The surface this antibody covers runs from the N-terminal strand of its target across two helices, mixing hydrophobic side chains with charged ones. The target is the addiction module toxin RelE from Candidatus Paceibacterota, and the binder is an antibody Fv.

Target: MYAVKFTRSAKKSFSKIATREQKRIALAIEKLAQDPTIGKSLKGVLKNLWSLRIGAYRVIYQIVKKELVIMVFAVGHRREIYR

Starting Fv: VH: QVQLVQSGAEVKKPGASVKVSCKASGYTFTSYFMSWVRQAPGQGLEWMGVIYPSGSTEYAQKLQGRVTMTTDTSTSTAYMELRSLRSDDTAVYYCARSGLQRLDVWGQGTTVTVSS VL: DIQMTQSPSSLSASVGDRVTITCRASEDVIFFLSWYQQKPGKAPKLLIYAFATLATGVPSRFSGSGSGTDFTLTISSLQPEDFATYYCQQLLKRATFGQGTKLEIK

A model of the two together, with the target as the first chain:
């Protein structure tokens, strides 16, 4: 199982999300820690990053396999997260 | 049936060390972290630290330098060693299976008494 | 380290009462908040994790709510077996426990 860490920006973004969606995202991150490859590998300028879908929301993360760490860079609505 | 079974009670003198073992069964040992928590008589729970499957550790700041947590994956056993014991280290010591967001399975506790 | 402050430190209540225990973190802990029940002479038992998710086998009268820094454990209808001490814990970094809330049943 991977440890999960959040950037300061990701923490701030998470705090603005409605409680119902926070609960769904929290449970999805539990599953991500057990298998970080359940997300989608990103391309282009976002290569080496991954995206996990939770309804209309996305978690953008990096897999640091050597350390067994997932670094969460962004959490937000799909229309806003890739800007 | 997930189970954590700890080693027996210990009586120590100040300045000594104690090493408590925690044998895990009923799950894939490397799929979880292991946390250690202690509780002095009449007091609340105090988090001591965690060991990750990678072998890296995080310790409570007040215990940094005095505590070492290790695992033996071949026997599914976690160890916590506390050095330079003082009377205020008298407590019940627990191991707990640690997920990302919870300590869901606890050992029975190991009483360590440090008396002068 | 992140300080976790519980309120109240103790309370007495009757069977059937609604009980609320609060936990305040000194900084934002996101969703990394769990609640435990401990009875005398026993190891703690997980009640709630991810601030609001009920652990397997825990009665539905227990619930968690809150966000960020302020969290609440609620027992909707107190039962005799709920006499215990309750702890919150943050698991974001160098996990720390609240000081505990002792619940006595009148």
């Amino acid at each position: 199982m991977y440890a999960v860490k959040f950037t300061r920006s990701a923490k701030k973004s998470f705090s603005k999300i409605a409680t119902r969606e926070q609960k769904r995202i929290a449970l999805a991150i539990e599953k991500l820690a057990q298998d970080p490859t359940i997300g989608k590998s990103l391309k282009g300028v976002l290569k080496n990053l991954w995206s996990l879908r939770i309804g209309a929301y996305r978690v953008i993360y990096q897999i640091v396999k050597k350390e067994l760490v997932i670094m969460v860079f962004a959490v937000g609505h799909r229309r806003e997260i890739y800007r | 049936q997930v189970q954590l079974v700890q080693s027996g009670a210990e009586v120590k003198k100040p300045g000594a060390s104690v090493k408590v073992s925690c044998k895990a069964s009923g799950y894939t040992f490397t799929s979880y972290f292991m946390s250690w928590v202690r509780q002095a008589p009449g007091q609340g729970l105090e988090w001591m630290g965690v060991i990750y499957p990678s072998g890296s550790t995080e310790y409570a700041q007040k215990l940094q330098g005095r505590v070492t947590m290790t695992t033996d994956t071949s026997t599914s056993t976690a160890y916590m060693e506390l050095r330079s014991l003082r009377s205020d280290d008298t407590a019940v010591y627990y191991c707990a299976r640690s997920g990302l967001q919870r300590l869901d399975v606890w050992g029975q506790g190991t009483t360590v008494t440090v008396s002068s | 380290d992140i300080q976790m402050t519980q309120s109240p430190s103790s309370l007495s209540a009757s069977v059937g009462d609604r009980v609320t225990i609060t936990c305040r973190a000194s900084e934002d802990v996101i969703f990394f908040l769990s609640w435990y029940q401990q009875k005398p002479g026993k190891a703690p038992k997980l009640l709630i994790y991810a601030f609001a998710t009920l652990a397997t086998g825990v009665p539905s009268r227990f619930s968690g709510s809150g966000s960020g820094t302020d969290f609440t454990l609620t027992i909707s209808s107190l039962q005799p077996e709920d006499f215990a001490t309750y702890y919150c814990q943050q698991l974001l970094k160098r996990a720390t426990f609240g000081q505990g809330t002792k619940l006595e049943i009148k």

All structures and changes in binding here come from computation, with nothing measured. Binder residues carry H: (heavy chain) or L: (light chain), and target residues have no prefix. Numbering is sequential along each chain, without an antibody numbering scheme. Each mutant is compared with the parent sequence, the best design so far.

## Mutant 1: CDR-L1

The backbone of L:D28 hydrogen-bonds to K11, and L:F31 nestles among F6, F14, A26 and I29. What does L:D28->E + L:F31->N do?

Prediction: The modelled interface deteriorates, so the parent sequence stays. L:E28 bonds to S15, but L:N31 only grazes the target, and L:A52 loses K23. A small polar side chain probably cannot replace a ring in this hydrophobic patch, though either swap could contribute.

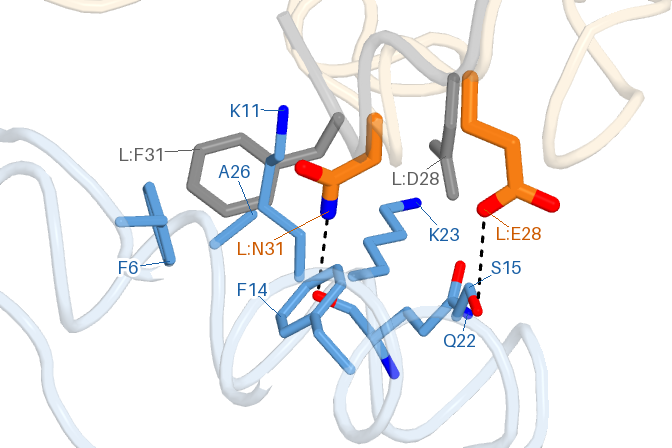
L:D28->E + L:F31->N near F6, K11, F14 and S15, with old side chains gray, new ones orange and target residues blue. Here and below, any dashes link polar atoms that lie close in one sampled model; the text goes by what most predictions agree on, which may be fewer bonds.

## Mutant 2: CDR-L2

L:A50 just brushes A26, while L:F51 lies against T19, Q22 and K23. How does L:A50->W + L:F51->Q fare?

Prediction: Predicted affinity is about the same, and neither swap is kept. L:W50 covers A26, L27 and E30, while L:Q51 hardly reaches T19. Contact gained at one position may offset contact lost at the other.

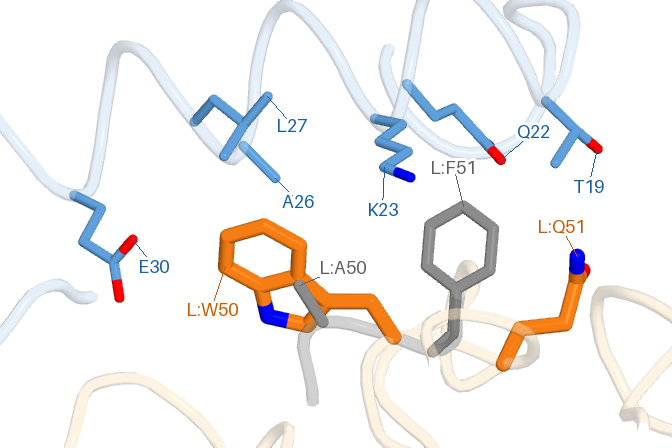
L:A50->W + L:F51->Q along the target stretch from T19 to E30.

## Mutant 3: CDR-H2

H:P53 makes only faint contact with M1 and L68. What comes of H:P53->S?

Prediction: The modelled interface improves greatly, and this becomes the parent sequence. H:S53 hydrogen-bonds to the backbone of M1. Serine offers hydrogen-bond donors that proline lacks, which likely helps anchor the target's N-terminus.

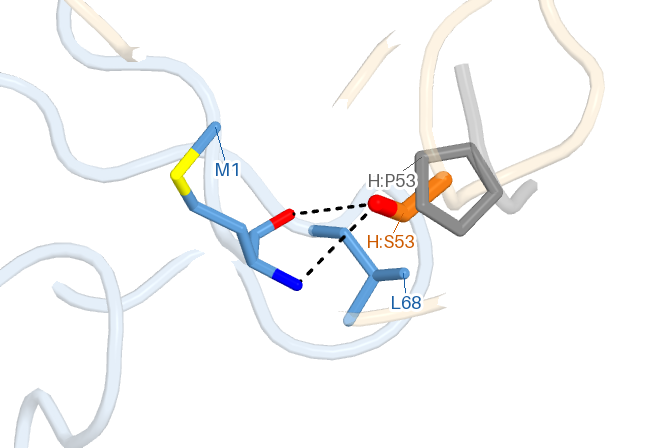
H:P53->S beside M1 and L68.

## Mutant 4: CDR-H3 and CDR-L1

H:R102 forms a salt bridge with E30, and L:F32 rests on F6. What happens with H:R102->Y + L:F32->Y?

Prediction: The predicted effect is neutral, leaving the parent sequence in place. H:Y102 leans on E30, and L:Y32 still meets F6. Packing may make up for the missing charge pair.

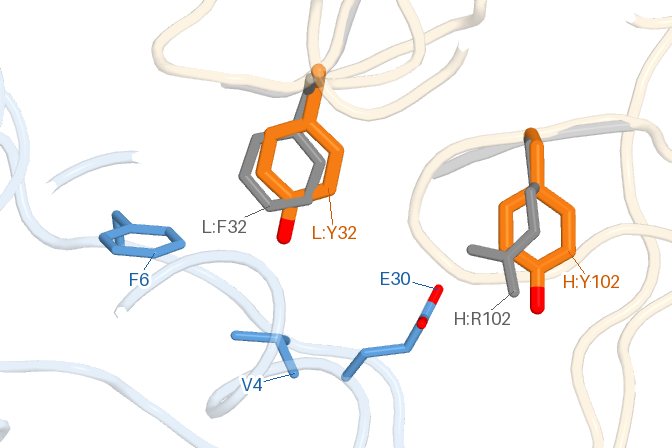
H:R102->Y + L:F32->Y with V4, F6 and E30.

## Mutant 5: CDR-H2 and CDR-L1

H:S53 bonds to the M1 backbone, and L:I30 contacts F6, K11 and F14. Where does H:S53->P + L:I30->L lead?

Prediction: Predicted affinity is much lower, and the pair is dropped. L:L30 keeps the same partners, but H:P53 loses the bond to M1. Polar links to Q34 and K11 also go, although H:E58 gains a salt bridge with K5. Proline is the likely cause, since it undoes mutant 3.

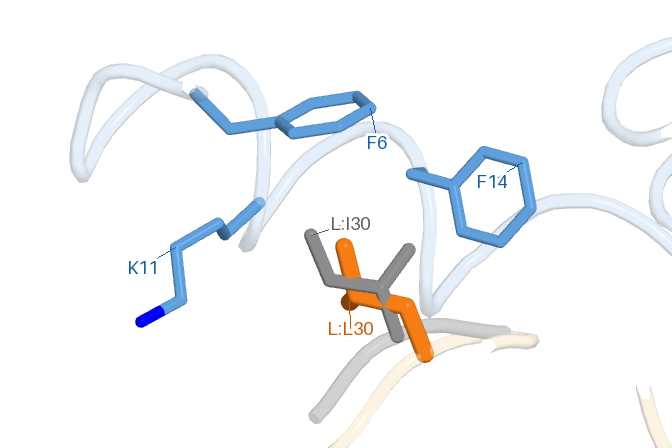
L:I30->L among F6, K11 and F14.

## Mutant 6: CDR-H3 and CDR-L1

H:R102 pairs with E30, while L:F31 occupies the patch of F6, F14, A26 and I29. What about H:R102->N + L:F31->R?

Prediction: The predicted effect is strongly negative, so the parent sequence stands. H:N102 finds no lasting partner, and L:R31 leaves the patch to hydrogen-bond with T19 and Q22. As in mutant 1, polar contacts seem a poor substitute for the ring, though losing hold of E30 may add to the cost.

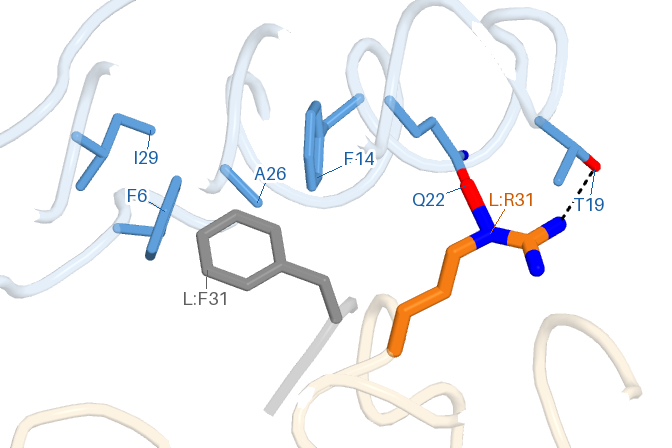
L:F31->R with F6, F14, T19, Q22, A26 and I29.

## Mutant 7: CDR-H3 and CDR-L3

H:R102 has its salt bridge to E30, and L:L92 now only skims K11. Does H:R102->Y + L:L92->Y shift the balance?

Prediction: Predicted affinity is essentially unchanged, and the swaps are set aside. H:Y102 both lies against E30 and hydrogen-bonds to it, while L:Y92 settles on K11. Tyrosine again appears able to stand in for this arginine.

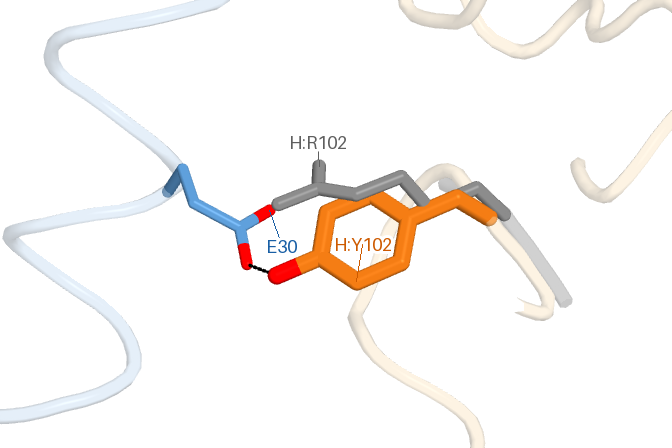
H:R102->Y next to E30.

## Mutant 8: CDR-L1 and CDR-L2

L:I30 sits against F6, K11 and F14, and L:A52 touches K23. What follows from L:I30->D + L:A52->Y?

Prediction: The modelled interface deteriorates sharply, and neither swap survives. L:Y52 reaches T19 and K23, but L:D30 contacts only S15, and neighboring L:F31 loses F6 and I29. A carboxylate is costly to bury, so aspartate probably unsettles the loop's fit on the hydrophobic patch.

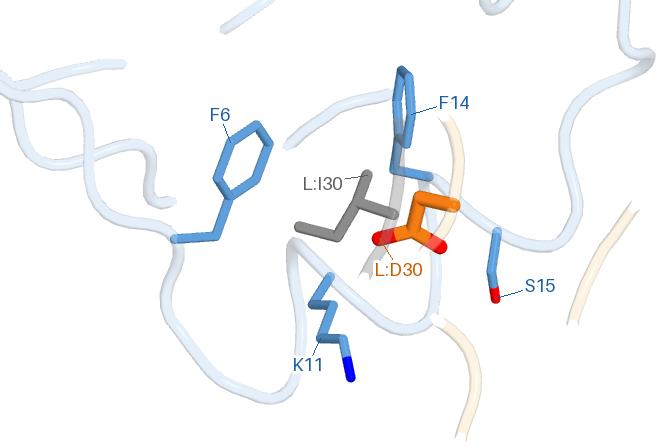
L:I30->D near F6, K11, F14 and S15.

## Mutant 9: CDR-H3, CDR-L1 and CDR-L3

H:L100 meets V4 and I29, L:F32 meets F6, and L:L92 grazes K11. How does H:L100->V + L:F32->Y + L:L92->Y turn out?

Prediction: Predicted affinity is higher, and all three swaps enter the parent sequence. H:V100 shifts to M1, E30 and A33, L:Y32 stays on F6, and L:Y92 lies against K11. Each tyrosine appears earlier in a neutral pair, hinting at the valine or the combination, but no swap is tested alone.

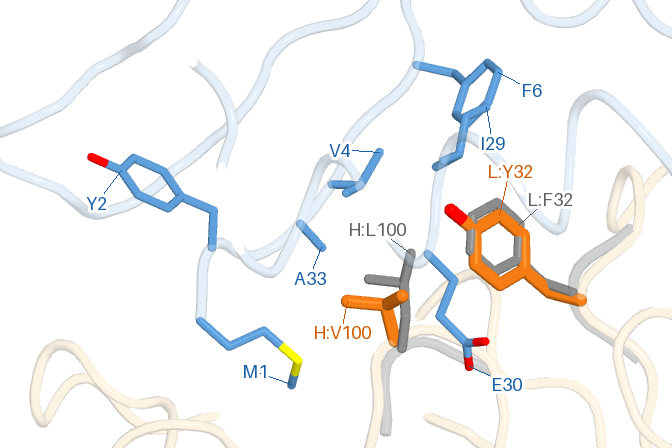
H:L100->V + L:F32->Y with M1, V4, F6, I29, E30 and A33.

## Mutant 10: CDR-H2 and CDR-H3

H:S53 holds the M1 backbone, and H:R102 pairs with E30. What is the effect of H:S53->R + H:R102->F?

Prediction: The predicted effect is negative, so the pair is discarded. H:R53 rests on L68 without the M1 bond, and H:F102 touches E30 without a salt bridge. New bonds from the CDR-H3 backbone to E30 apparently fail to compensate. Mutant 3 points to the lost serine, though phenylalanine may share the blame.

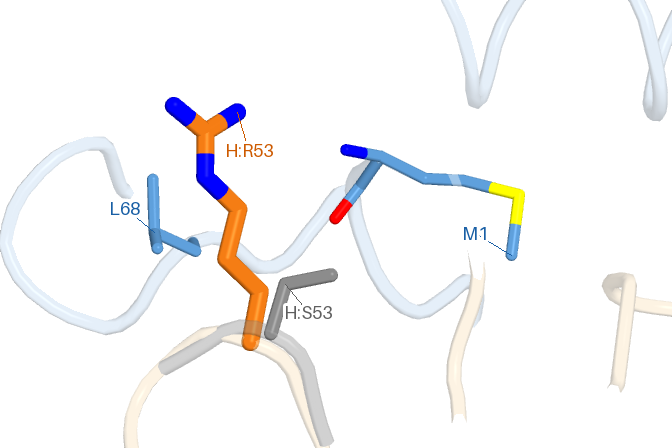
H:S53->R beside M1 and L68.

## Mutant 11: CDR-H3 and CDR-L3

H:Q101 hydrogen-bonds to the backbone of A26, and L:Y92 contacts K11. What does H:Q101->W + L:Y92->L bring?

Prediction: Predicted affinity is far lower, and the parent sequence is retained. H:W101 spreads over A26, I29 and E30, H:V100 trades E30 and A33 for V4, and L:L92 still meets K11. The bulky indole may crowd CDR-H3 against the helix, but its effect cannot be separated from the loss of tyrosine.

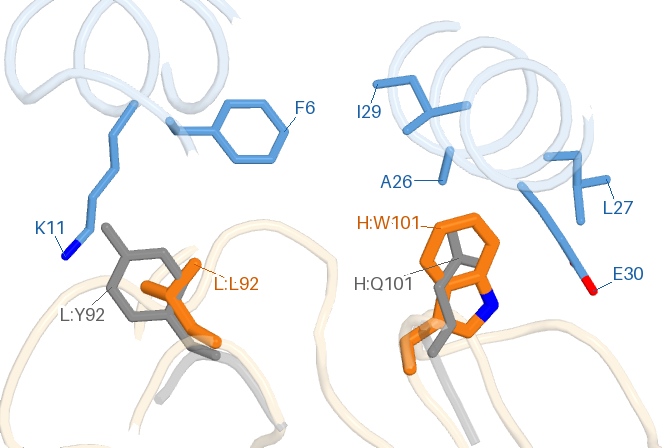
H:Q101->W + L:Y92->L with K11, A26, I29 and E30.

## Mutant 12: CDR-H1

H:F33 lies across M1, Y2 and A3. How does the design respond to H:F33->A?

Prediction: The modelled interface deteriorates, and phenylalanine stays. H:A33 scarcely reaches M1, and backbone hydrogen bonds from H:T30 to M1 and H:S31 to Q34 disappear. The ring likely both covers the N-terminus and positions its own loop.

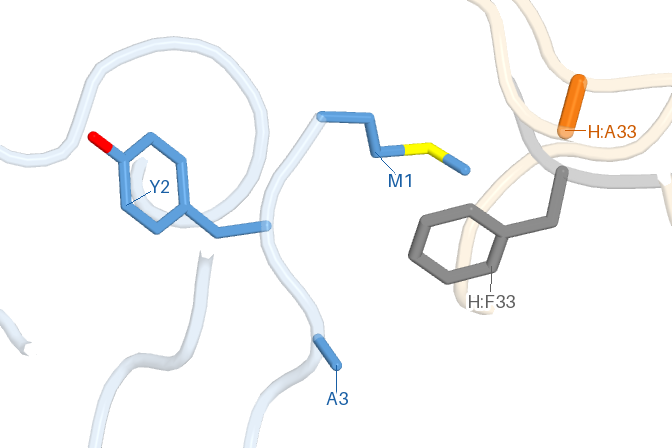
H:F33->A facing M1, Y2 and A3.

## Mutant 13: CDR-H1, light framework and CDR-L3

H:F33 covers M1, Y2 and A3, L:Y49 brushes L27 and E30, and L:Y92 rests on K11. What results from H:F33->M + L:Y49->H + L:Y92->D?

Prediction: The predicted effect is strongly negative, and nothing carries forward. The complex cannot be modelled with confidence, so there are no reliable contacts to explain the result.

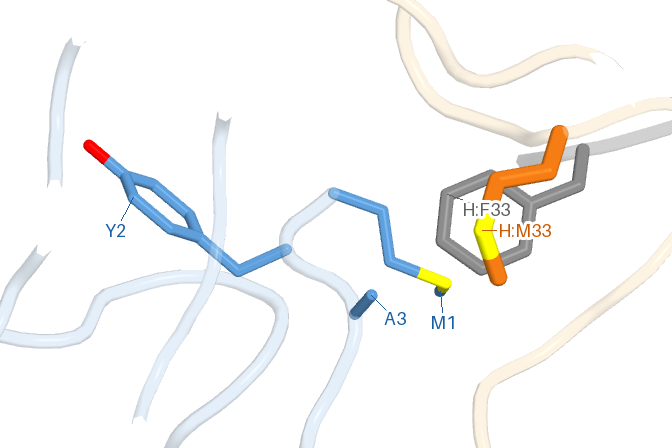
H:F33->M with M1, Y2 and A3.

## Mutant 14: CDR-H3 and CDR-L2

H:Q101 bonds to the A26 backbone, and L:T53 sits against L27. How does H:Q101->S + L:T53->A compare?

Prediction: The predicted effect is positive, giving a new parent sequence. H:S101 hydrogen-bonds to E30 through both backbone and side chain, while L:A53 nearly lets go of L27. L:Y32 gains a bond to the V4 backbone and L:Y49 closes on E30, though H:V100 loses its contacts. A small polar residue may fit better beside E30, but the alanine could contribute too.

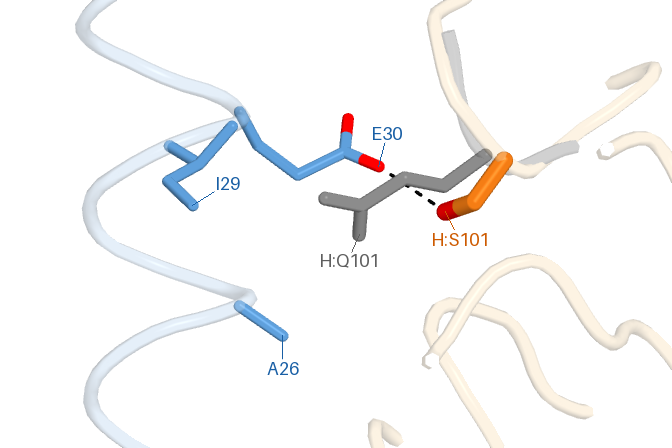
H:Q101->S near A26, I29 and E30.

## Mutant 15: CDR-L1

L:I30 contacts F6, K11 and F14. What does L:I30->L do alone?

Prediction: Predicted affinity holds about level, so isoleucine remains. L:L30 keeps the same partners, and L:D28 adds a bond to S15. Either aliphatic side chain seems to suit the patch, which supports proline as the problem in mutant 5.

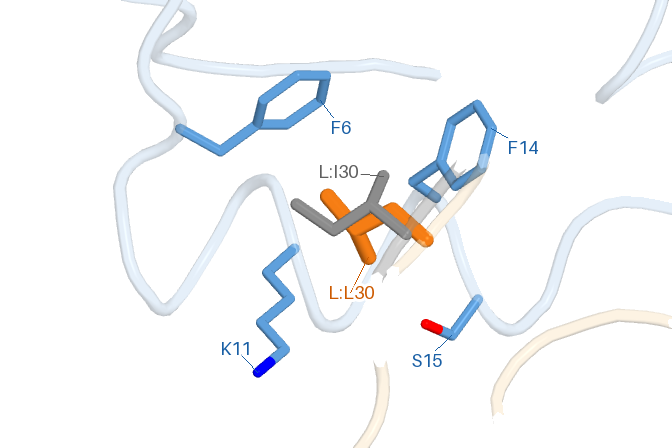
L:I30->L with F6, K11, F14 and S15.

## What the predictions favor

The best design is mutant 14, which carries H:P53->S + H:L100->V + H:Q101->S + L:F32->Y + L:T53->A + L:L92->Y. Its interface is modelled with confidence, and its predicted affinity is much higher than that of the starting Fv.

Final Fv: VH: QVQLVQSGAEVKKPGASVKVSCKASGYTFTSYFMSWVRQAPGQGLEWMGVIYSSGSTEYAQKLQGRVTMTTDTSTSTAYMELRSLRSDDTAVYYCARSGVSRLDVWGQGTTVTVSS VL: DIQMTQSPSSLSASVGDRVTITCRASEDVIFYLSWYQQKPGKAPKLLIYAFAALATGVPSRFSGSGSGTDFTLTISSLQPEDFATYYCQQLYKRATFGQGTKLEIK

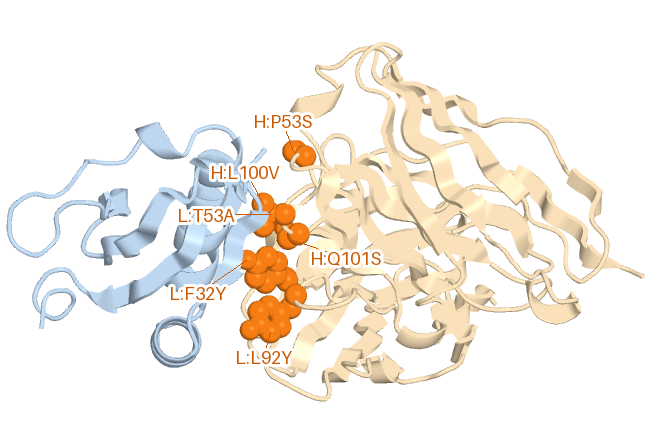
The final complex, with the target pale blue, the binder pale orange and side chains that differ from the start as orange spheres.

At the target's N-terminus, the predictions favor serine at H:53 to bond with the M1 backbone and phenylalanine at H:33 to cover M1, Y2 and A3. Single swaps support both. Over the patch around F6 and F14, they favor hydrophobic residues: isoleucine or leucine at L:30 and phenylalanine at L:31.

Near E30, the preferred arrangement is valine at H:100, a small polar serine at H:101, and arginine at H:102, where tyrosine also seems tolerated. Tyrosines at L:32 and L:92 lie against F6 and K11. These preferences come from combined swaps and are less certain.

The predictions argue against proline at H:53 and against trimming H:33 to alanine. With the same caution about combined swaps, they also disfavor arginine at H:53, a bulky ring at H:101, and polar or charged side chains at L:30 and L:31.